Side-chain edits in a nanobody against an archaeal DUF5615 protein

The target was a DUF5615 domain-containing protein from Archaea.

Target sequence: MKFIADENVPLKAIEKLREDMDIKSVIEIKKGMRDLEIVKISSEEKAVIITFDKDFGRLATVSKVKPFGVILLRIQPKSIEYIYKYIKWLIKMNINFNGKLIIARENNIREIKIK

Starting nanobody, numbered sequentially along the chain: EVQLVESGGGLVQAGGSLRLSCAASGRNSIIFAMGWFRQAPGKERTFVARIFSGGGNTYYADSVKGRFTISRDNAKNTVYLQMNSLKPEDTAIYYCAALAVDGGGPLDEYWGQGTQVTVSS

In silico complex, binder last:
């Protein structure tokens, strides 16, 4: 499973997550990448988007090009360690991210079909 | 400190059932999710089941779907794993785990000491 993280996910958290998952930050591809470009990469490479930006929730539902999947983090971004531990914990679950918007909070997950 | 105490393990014949319990305690702790992992001899610890404290979402490993049911008593901070139709491959040490913040500290995983489940053929 491939993942692509938006700019608002700290690069240092992404670096720690690479030990456990196939993940890249958009910063490593192109600085200043626009949201629709990220959606296109997600669709073409079958990569799940990880982001704090709630506008990706809207884009996942209204865009003509659908992302492969979206994890919208609604957690407190207290520290780099907090963020990567939460994501690492989340991906260990048997969640099918394909074709879904996952609204992820510390104490609750909401799954919305986007296909 | 978040402390997790498992109970309910034991020896059971294939096709039988067991119910595991895990009680969580800790002053000034916020527990977001609890679950079960298991470790067979000589193997890595693997995910079994998880339940979130809000909304009650549950998730299962494919190998236990339809046979195991996780549930939670929020008032007691206790999770249960009802294990039905047990198979010899379910033999493992079962560990309770929690995703929590302890005393305003960082988010972390907390683990119990484990309870042995042995399924004989």
């Amino acid at each position: 499973m491939k993942f692509i993280a938006d700019e608002n996910v700290p690069l240092k958290a992404i670096e720690k997550l690479r030990e456990d998952m196939d993940i890249k930050s958009v910063i490593e591809i192109k600085k200043g990448m626009r949201d629709l470009e990220i959606v296109k990469i997600s669709s073409e490479e079958k990569a799940v988007i990880i982001t704090f930006d709630k506008d990706f929730g809207r884009l996942a539902t209204v865009s003509k090009v659908k992302p492969f999947g979206v994890i919208l983090l609604r957690i407190q971004p207290k520290s780099i360690e907090y963020i990567y531990k939460y994501i690492k914990w989340l991906i260990k679950m048997n969640i099918n991210f394909n074709g879904k918007l996952i609204i992820a909070r510390e104490n609750n997950i909401r799954e919305i079909k986007i296909k | 400190e978040v402390q997790l105490v498992e109970s309910g393990g034991g020896l059971v014949q294939a096709g039988g059932s067991l119910r595991l319990s895990c009680a969580a305690s800790g002053r000034n702790s916020i527990i977001f999710a609890m679950g079960w992992f298991r470790q067979a001899p000589g193997k890595e610890r693997t995910f079994v089941a998880r339940i979130f404290s809000g909304g009650g979402n549950t998730y299962y490993a494919d190998s236990v779907k339809g046979r195991f049911t996780i549930s939670r008593d929020n008032a007691k901070n206790t999770v249960y794993l009802q294990m039905n139709s047990l198979k010899p491959e379910d033999t493992a040490i079962y560990y309770c785990a929690a995703l929590a913040v302890d005393g305003g500290g960082p988010l972390d995983e907390y683990w119990g000491q484990g309870t042995q489940v042995t399924v004989s053929s």

All structures and changes in binding described here came from computation, not experiment.

The first trial changed the binder's Phe32 to Arg in CDR1 and Ser53 to Thr in CDR2. Phe32 had rested against target Glu106 and Asn107, while Ser53 only grazed Asn107. The variant scored below the parent sequence, meaning the best design up to that point, and both edits were dropped. It could not be placed reliably on the target, and neither edit could be singled out as the cause.

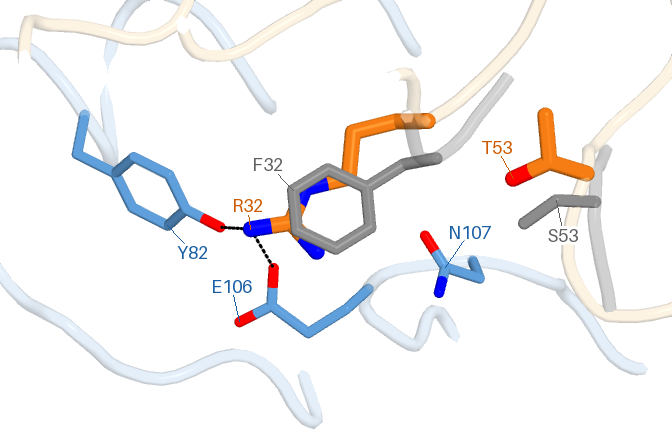
Phe32 to Arg and Ser53 to Thr near target Tyr82, Glu106 and Asn107, with old side chains gray, new ones orange and target residues blue. The close-ups each come from a single predicted structure, whose polar contacts are dashed; the text goes by what most predictions agree on, which may be fewer bonds.

Next, binder Phe32 to Leu was paired with Ala33 to Gly, also in CDR1, where the alanine's methyl group had touched target Trp89. The pair was predicted to be tolerated, with no gain, and was not kept. Leu32 retained contact with target Glu106, Gly33 hardly reached Trp89, and binder Leu107 gained a backbone hydrogen bond to target Lys85. Smaller side chains appeared to suffice here.

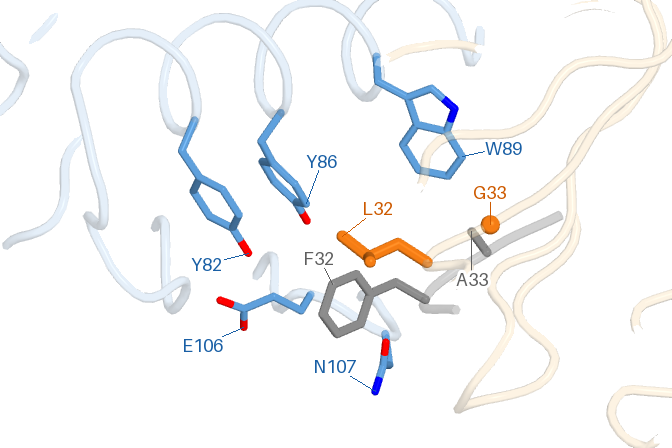
Phe32 to Leu and Ala33 to Gly, with target Tyr82, Trp89, Glu106 and Asn107.

In CDR2, the binder's Phe52 to Arg was combined with Gly54 to Asp. Phe52 had lain against target Trp89, Met93 and the stretch from Asn107 to Ile109, and Gly54 had made a backbone-to-backbone hydrogen bond with Asn107. This variant scored far below the parent sequence and had no dependable binding pose. Putting a charge into a largely hydrophobic patch was a plausible cause, though the aspartate may also have contributed.

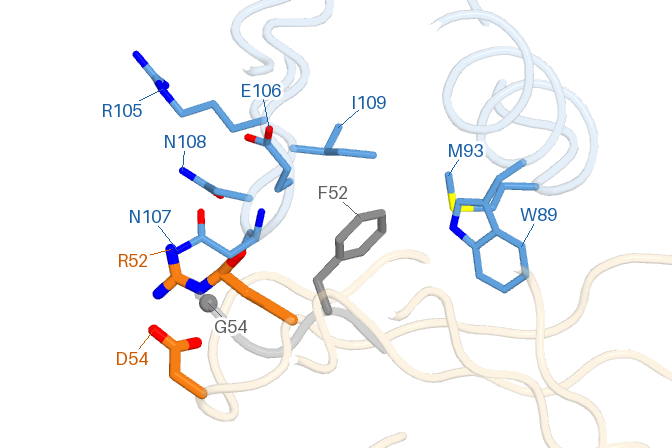
Phe52 to Arg and Gly54 to Asp, with target Trp89, Met93, Asn107, Asn108 and Ile109.

Binder Tyr59, in CDR2, had packed against target Ile95 and hydrogen-bonded to Glu111. Changing Tyr59 to Val was predicted to be damaging, and the modelled pose was uncertain. Valine is short and its side chain cannot form hydrogen bonds, so it probably could not replace the tyrosine's polar contact.

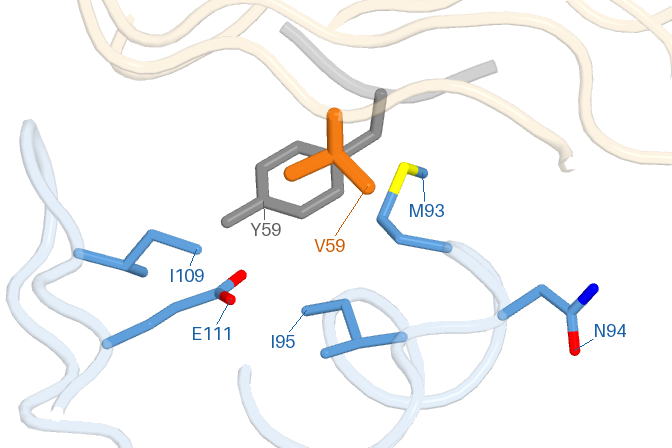
Tyr59 to Val, with target Met93, Ile95 and Glu111.

Another trial at that binder position changed Tyr59 to Lys. It too scored below the parent sequence, again without a trustworthy pose. Lysine could in principle pair with target Glu111, but a flexible, charged chain may have been a poor neighbor for Ile95.

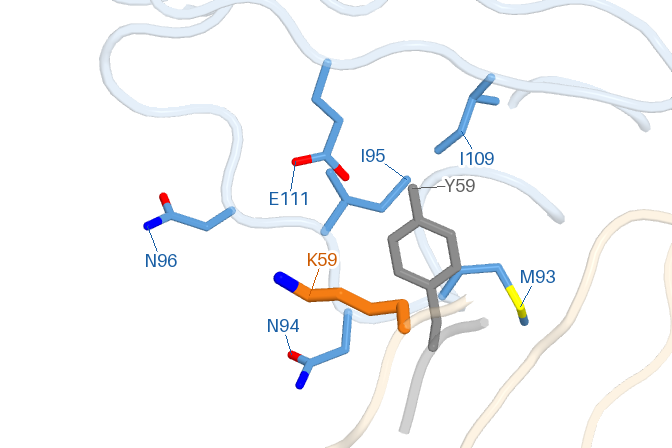
Tyr59 to Lys, with target Asn94, Ile95 and Glu111.

In CDR3, the binder's Leu99 had nestled against Tyr86 and Trp89 on a target helix. The edit Leu99 to Lys was predicted to be damaging and left the pose unresolved. It likely traded good hydrophobic packing for a positive charge beside a helix already rich in lysines.

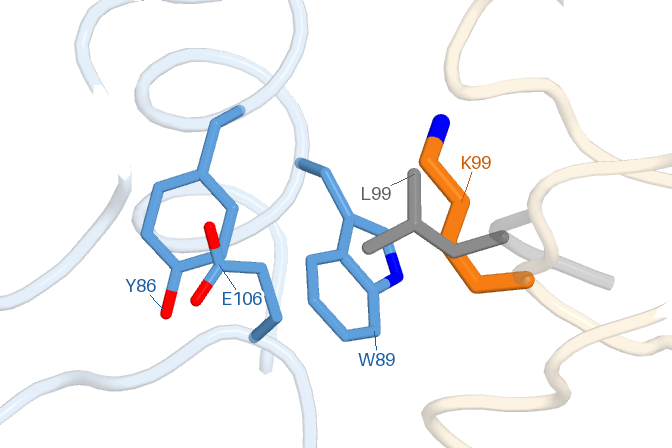
Leu99 to Lys, with target Tyr86, Trp89 and Glu106.

Binder Glu109, also in CDR3, had touched target Trp89 and formed a salt bridge with Lys92. With Glu109 to Arg, the design scored far below the parent sequence. No convincing pose emerged, but the chemistry suggested a reason: reversing the charge would turn attraction to Lys92 into repulsion.

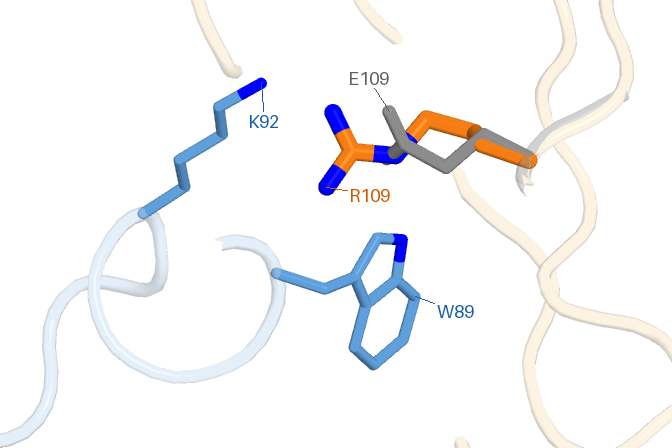
Glu109 to Arg, laid onto the earlier design's pose, with target Trp89 and Lys92.

The binder's Ala33 to Gly was then combined with Asp108 to Glu in CDR3. Ala33 had touched target Trp89, and Asp108 had packed against Lys85 and formed a salt bridge with it. The pair was predicted to be advantageous, and both edits entered the parent sequence. Glu108 kept the salt bridge, while binder Leu107 gained packing and a backbone hydrogen bond with Lys85, and binder Phe32 shifted from target Asn107 to Tyr82. The longer acid and smaller residue 33 may have let the loops settle better against the helix, but their shares could not be separated.

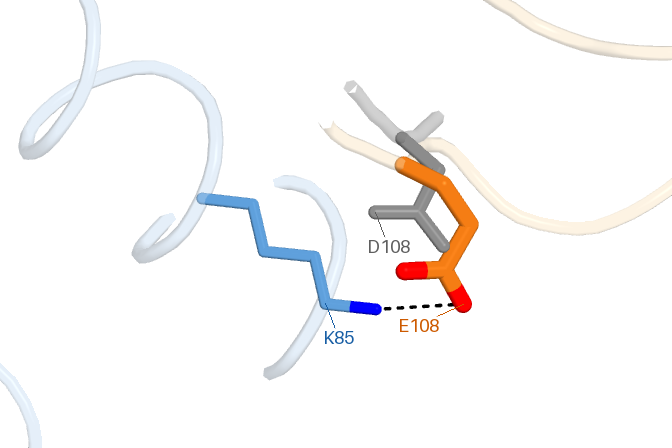
Asp108 to Glu, with target Lys85.

Binder Gly54, whose backbone bonded to target Asn107, was next changed to Arg. The edit was predicted to be tolerated, scoring about level, and was not adopted. Arg54 kept the bond and added packing against Asn107, but binder Asn57 lost its hydrogen bond to the backbone of target Ile109. There was evidently room for a large side chain, with gains and losses perhaps cancelling.

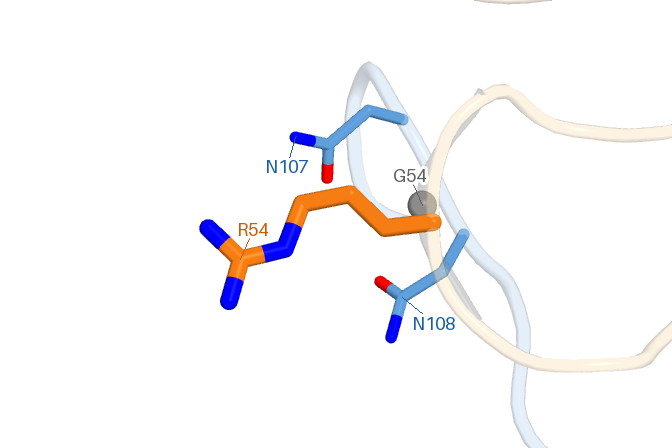
Gly54 to Arg, with target Asn107 and Asn108.

The following trial joined the binder edits Phe32 to Leu and Gly54 to Asp. Phe32 had been touching target Tyr82 and Glu106, and Gly54 had the backbone bond to Asn107. The combination was predicted to be severely damaging. Leu32 touched only Glu106, and Asp54 bonded to target Asn108 in place of Asn107. Binder Phe52 also lost target Met93, and binder Tyr59 lost its bond to Glu111. Since leucine had been tolerated in an earlier pair, suspicion fell on the aspartate, whose charge near target Glu106 may have displaced CDR2.

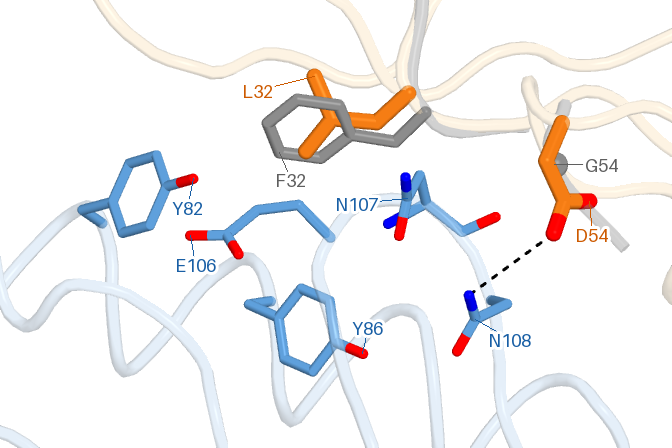
Phe32 to Leu and Gly54 to Asp, with target Tyr82, Glu106, Asn107 and Asn108.

Binder Ser29 to Phe, in CDR1, was tried together with Tyr59 to Asn. Ser29 had made no lasting contact, whereas Tyr59 had packed against target Met93, Ile95 and Ile109 and bonded to Glu111. The variant scored above the parent sequence and replaced it. Asn59 hydrogen-bonded to the backbone of target Asn94, and binder Arg50 to that of Met93, while binder Ala97 gained contact with target Trp89 and binder Arg50 and Phe52 lost it. Phe29 had no persistent contact either. The new hydrogen bonds may have helped, but an indirect effect of Phe29 could not be excluded.

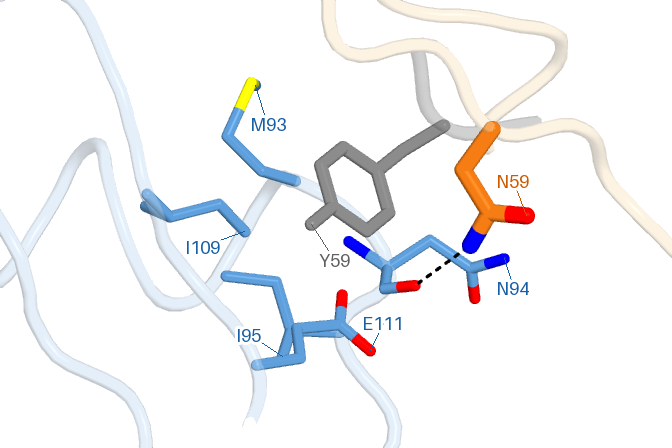
Tyr59 to Asn, with target Met93, Asn94, Ile95 and Glu111.

The binder's Arg50, in CDR2, now lay against target Met93 and bonded to its backbone. Changing Arg50 to Gly was predicted to be advantageous, and the edit was carried forward. Gly50 scarcely touched Met93, but binder Phe52 gained packing against target Leu90 and Ile95, and binder Asn59 exchanged its bond to Asn94 for packing. Removing a bulky, charged side chain probably let the hydrophobic surfaces fit together better, outweighing the lost hydrogen bonds.

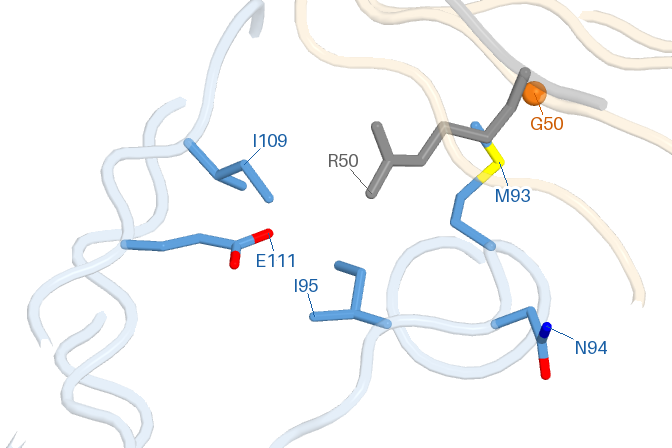
Arg50 to Gly, with target Met93, Asn94 and Ile95.

In CDR3, binder Ala97 to Ser accompanied Leu99 to Thr. Both original residues had packed against target Trp89, and Leu99 also against Tyr86. The pair scored below the parent sequence. Ser97 made no consistent contact, and Thr99 touched and hydrogen-bonded to Trp89 but no longer reached Tyr86. Binder Glu109 also lost packing against target Trp89 and Lys92. This aromatic face seemed to prefer nonpolar partners, even when a polar one supplied a hydrogen bond.

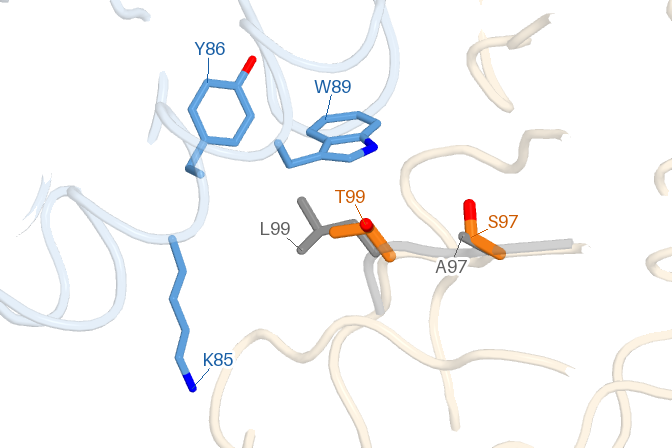
Ala97 to Ser and Leu99 to Thr, with target Lys85, Tyr86 and Trp89.

Binder Phe32, then touching target Glu106, was changed to Leu on its own. This was predicted to be tolerated, though with no improvement, so phenylalanine stayed. Leu32 preserved the contact, and a few CDR2 contacts lapsed at no apparent cost. The result strengthened the inference that aspartate at binder position 54 had caused the large drop when paired with this edit.

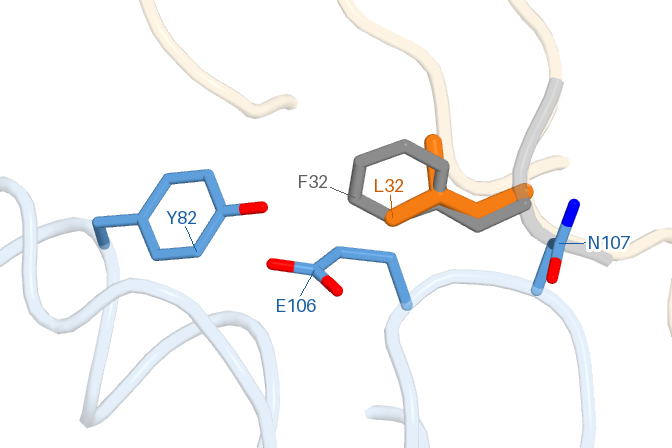
Phe32 to Leu, with target Tyr82, Glu106 and Asn107.

Binder Gly54 to Asn was then tested with Leu107 to Tyr in CDR3. Gly54 had bonded to target Asn107, while Leu107 had packed along target Tyr82, Lys85 and Tyr86 and made a backbone hydrogen bond to Lys85. Together they were predicted to be damaging. Asn54 kept its backbone bond. Tyr107 bonded to Tyr82 but lost Lys85, binder Leu99 lost Tyr86, and binder Glu109 lost its salt bridge to target Lys92. The larger ring may have pushed CDR3 out of position, although neither edit was tested alone.

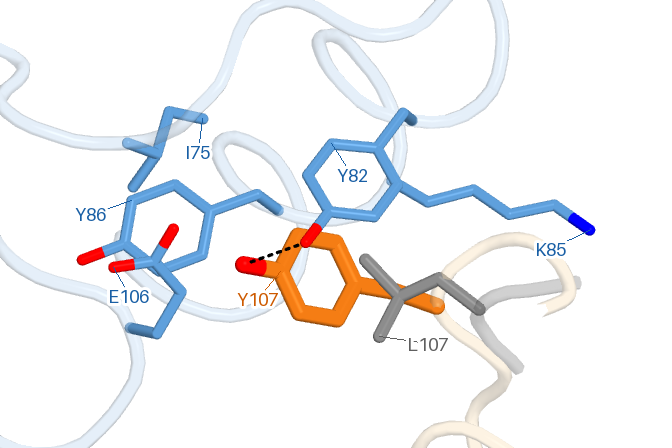
Leu107 to Tyr, with target Tyr82, Lys85 and Tyr86.

The binder's Glu108 had held a salt bridge to target Lys85. With Glu108 to Ala, the design scored far below the parent sequence and lacked a reliable pose. Both aspartate and glutamate had paired with that lysine, so the missing negative charge was the likely cause.

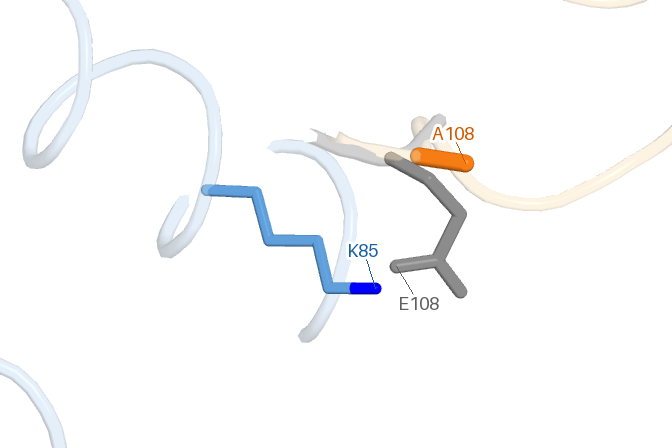
Glu108 to Ala, with target Lys85.

Binder Asn59 had been packing against target Met93, Asn94 and Ile95. The edit Asn59 to Tyr, which restored the starting residue, scored above the parent sequence and was kept. Tyr59 packed against Met93 and Ile95 and regained the hydrogen bond to target Glu111, while binder Phe52 returned to target Trp89 and left Leu90, Ile95 and Asn108. Tyrosine probably profited from offering both a ring and a hydroxyl. The earlier gain with asparagine may therefore have come from Phe29, or depended on Arg50 being present.

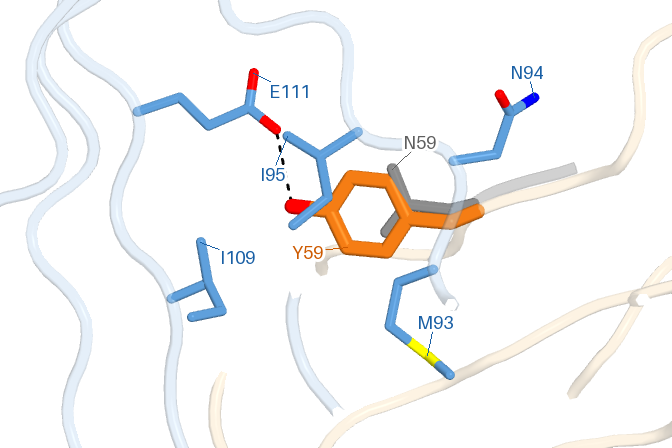
Asn59 to Tyr, with target Met93, Ile95 and Glu111.

Binder Phe32, now against target Tyr82 and Glu106, was changed to Met. The variant scored about level with the parent sequence and was not kept. Met32 touched only Glu106, and binder Phe52 picked up target Asn108. As with leucine, an aromatic ring seemed dispensable at position 32.

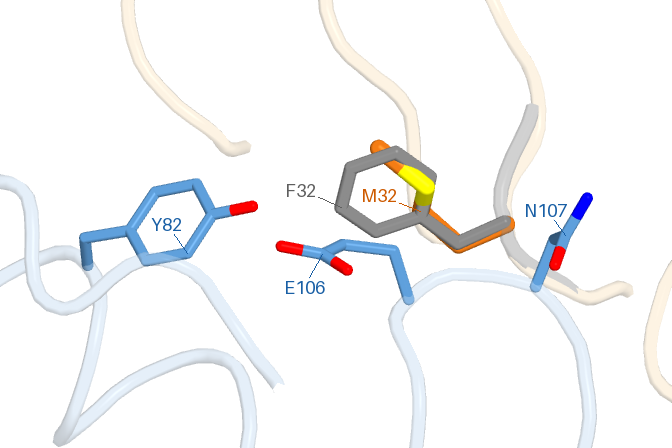
Phe32 to Met, with target Tyr82, Glu106 and Asn107.

The binder's Phe52 had spanned target Trp89, Met93, Asn107 and Ile109. Changing Phe52 to Leu was predicted to be damaging, so it was dropped. Leu52 kept most of those neighbors and added Asn108, but lost Trp89. The smaller side chain probably filled the space between the target's helix and strand less well.

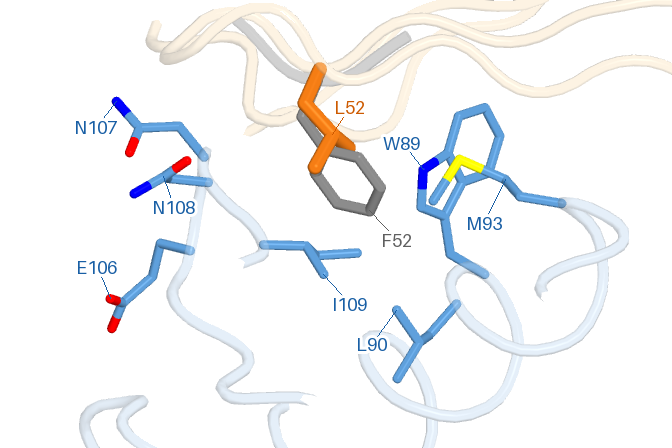
Phe52 to Leu, with target Trp89, Met93, Asn107, Asn108 and Ile109.

The best design overall was the one obtained by restoring Tyr59. It differed from the starting nanobody by Ser29 to Phe, Ala33 to Gly, Arg50 to Gly and Asp108 to Glu, and it scored far above that start, with a confidently predicted interface.

Final nanobody: EVQLVESGGGLVQAGGSLRLSCAASGRNFIIFGMGWFRQAPGKERTFVAGIFSGGGNTYYADSVKGRFTISRDNAKNTVYLQMNSLKPEDTAIYYCAALAVDGGGPLEEYWGQGTQVTVSS

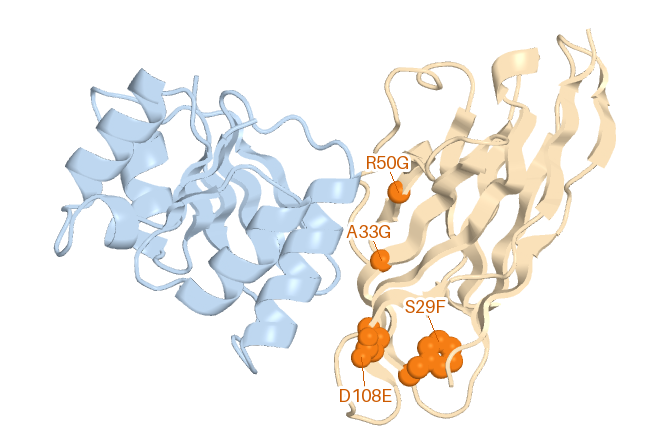
The whole final complex, with the target pale blue, the binder pale orange and the side chains that differ from the start as orange spheres.

Along the target's helix, the predictions favored acids at binder positions 108 and 109 to meet Lys85 and Lys92, and nonpolar Ala97, Leu99 and Leu107 against the face formed by target Tyr82, Tyr86 and Trp89. Toward the strand, they favored aromatic side chains: binder Phe52 over target Trp89, Met93 and Ile109, and binder Tyr59 against Met93 and Ile95 while bonding to Glu111. Glycine was preferred to arginine at neighboring binder position 50.

Binder Gly54 and Asn57 hydrogen-bonded to the target backbone at Asn107 and Ile109. The unedited framework contributed too, with Phe37 and Phe47 around target Lys92 to Asn94 and the backbone of Tyr60 bonding to Asn94. Binder position 32 accepted phenylalanine, leucine or methionine about equally.

The predictions argued against removing the charge at binder position 108 or reversing it at 109, placing lysine at 59 or 99, using valine at 59, or shrinking Phe52. With less certainty, because these edits came in pairs, they also disfavored aspartate at 54, arginine at 32 or 52, polar residues at 97 and 99, and tyrosine at 107.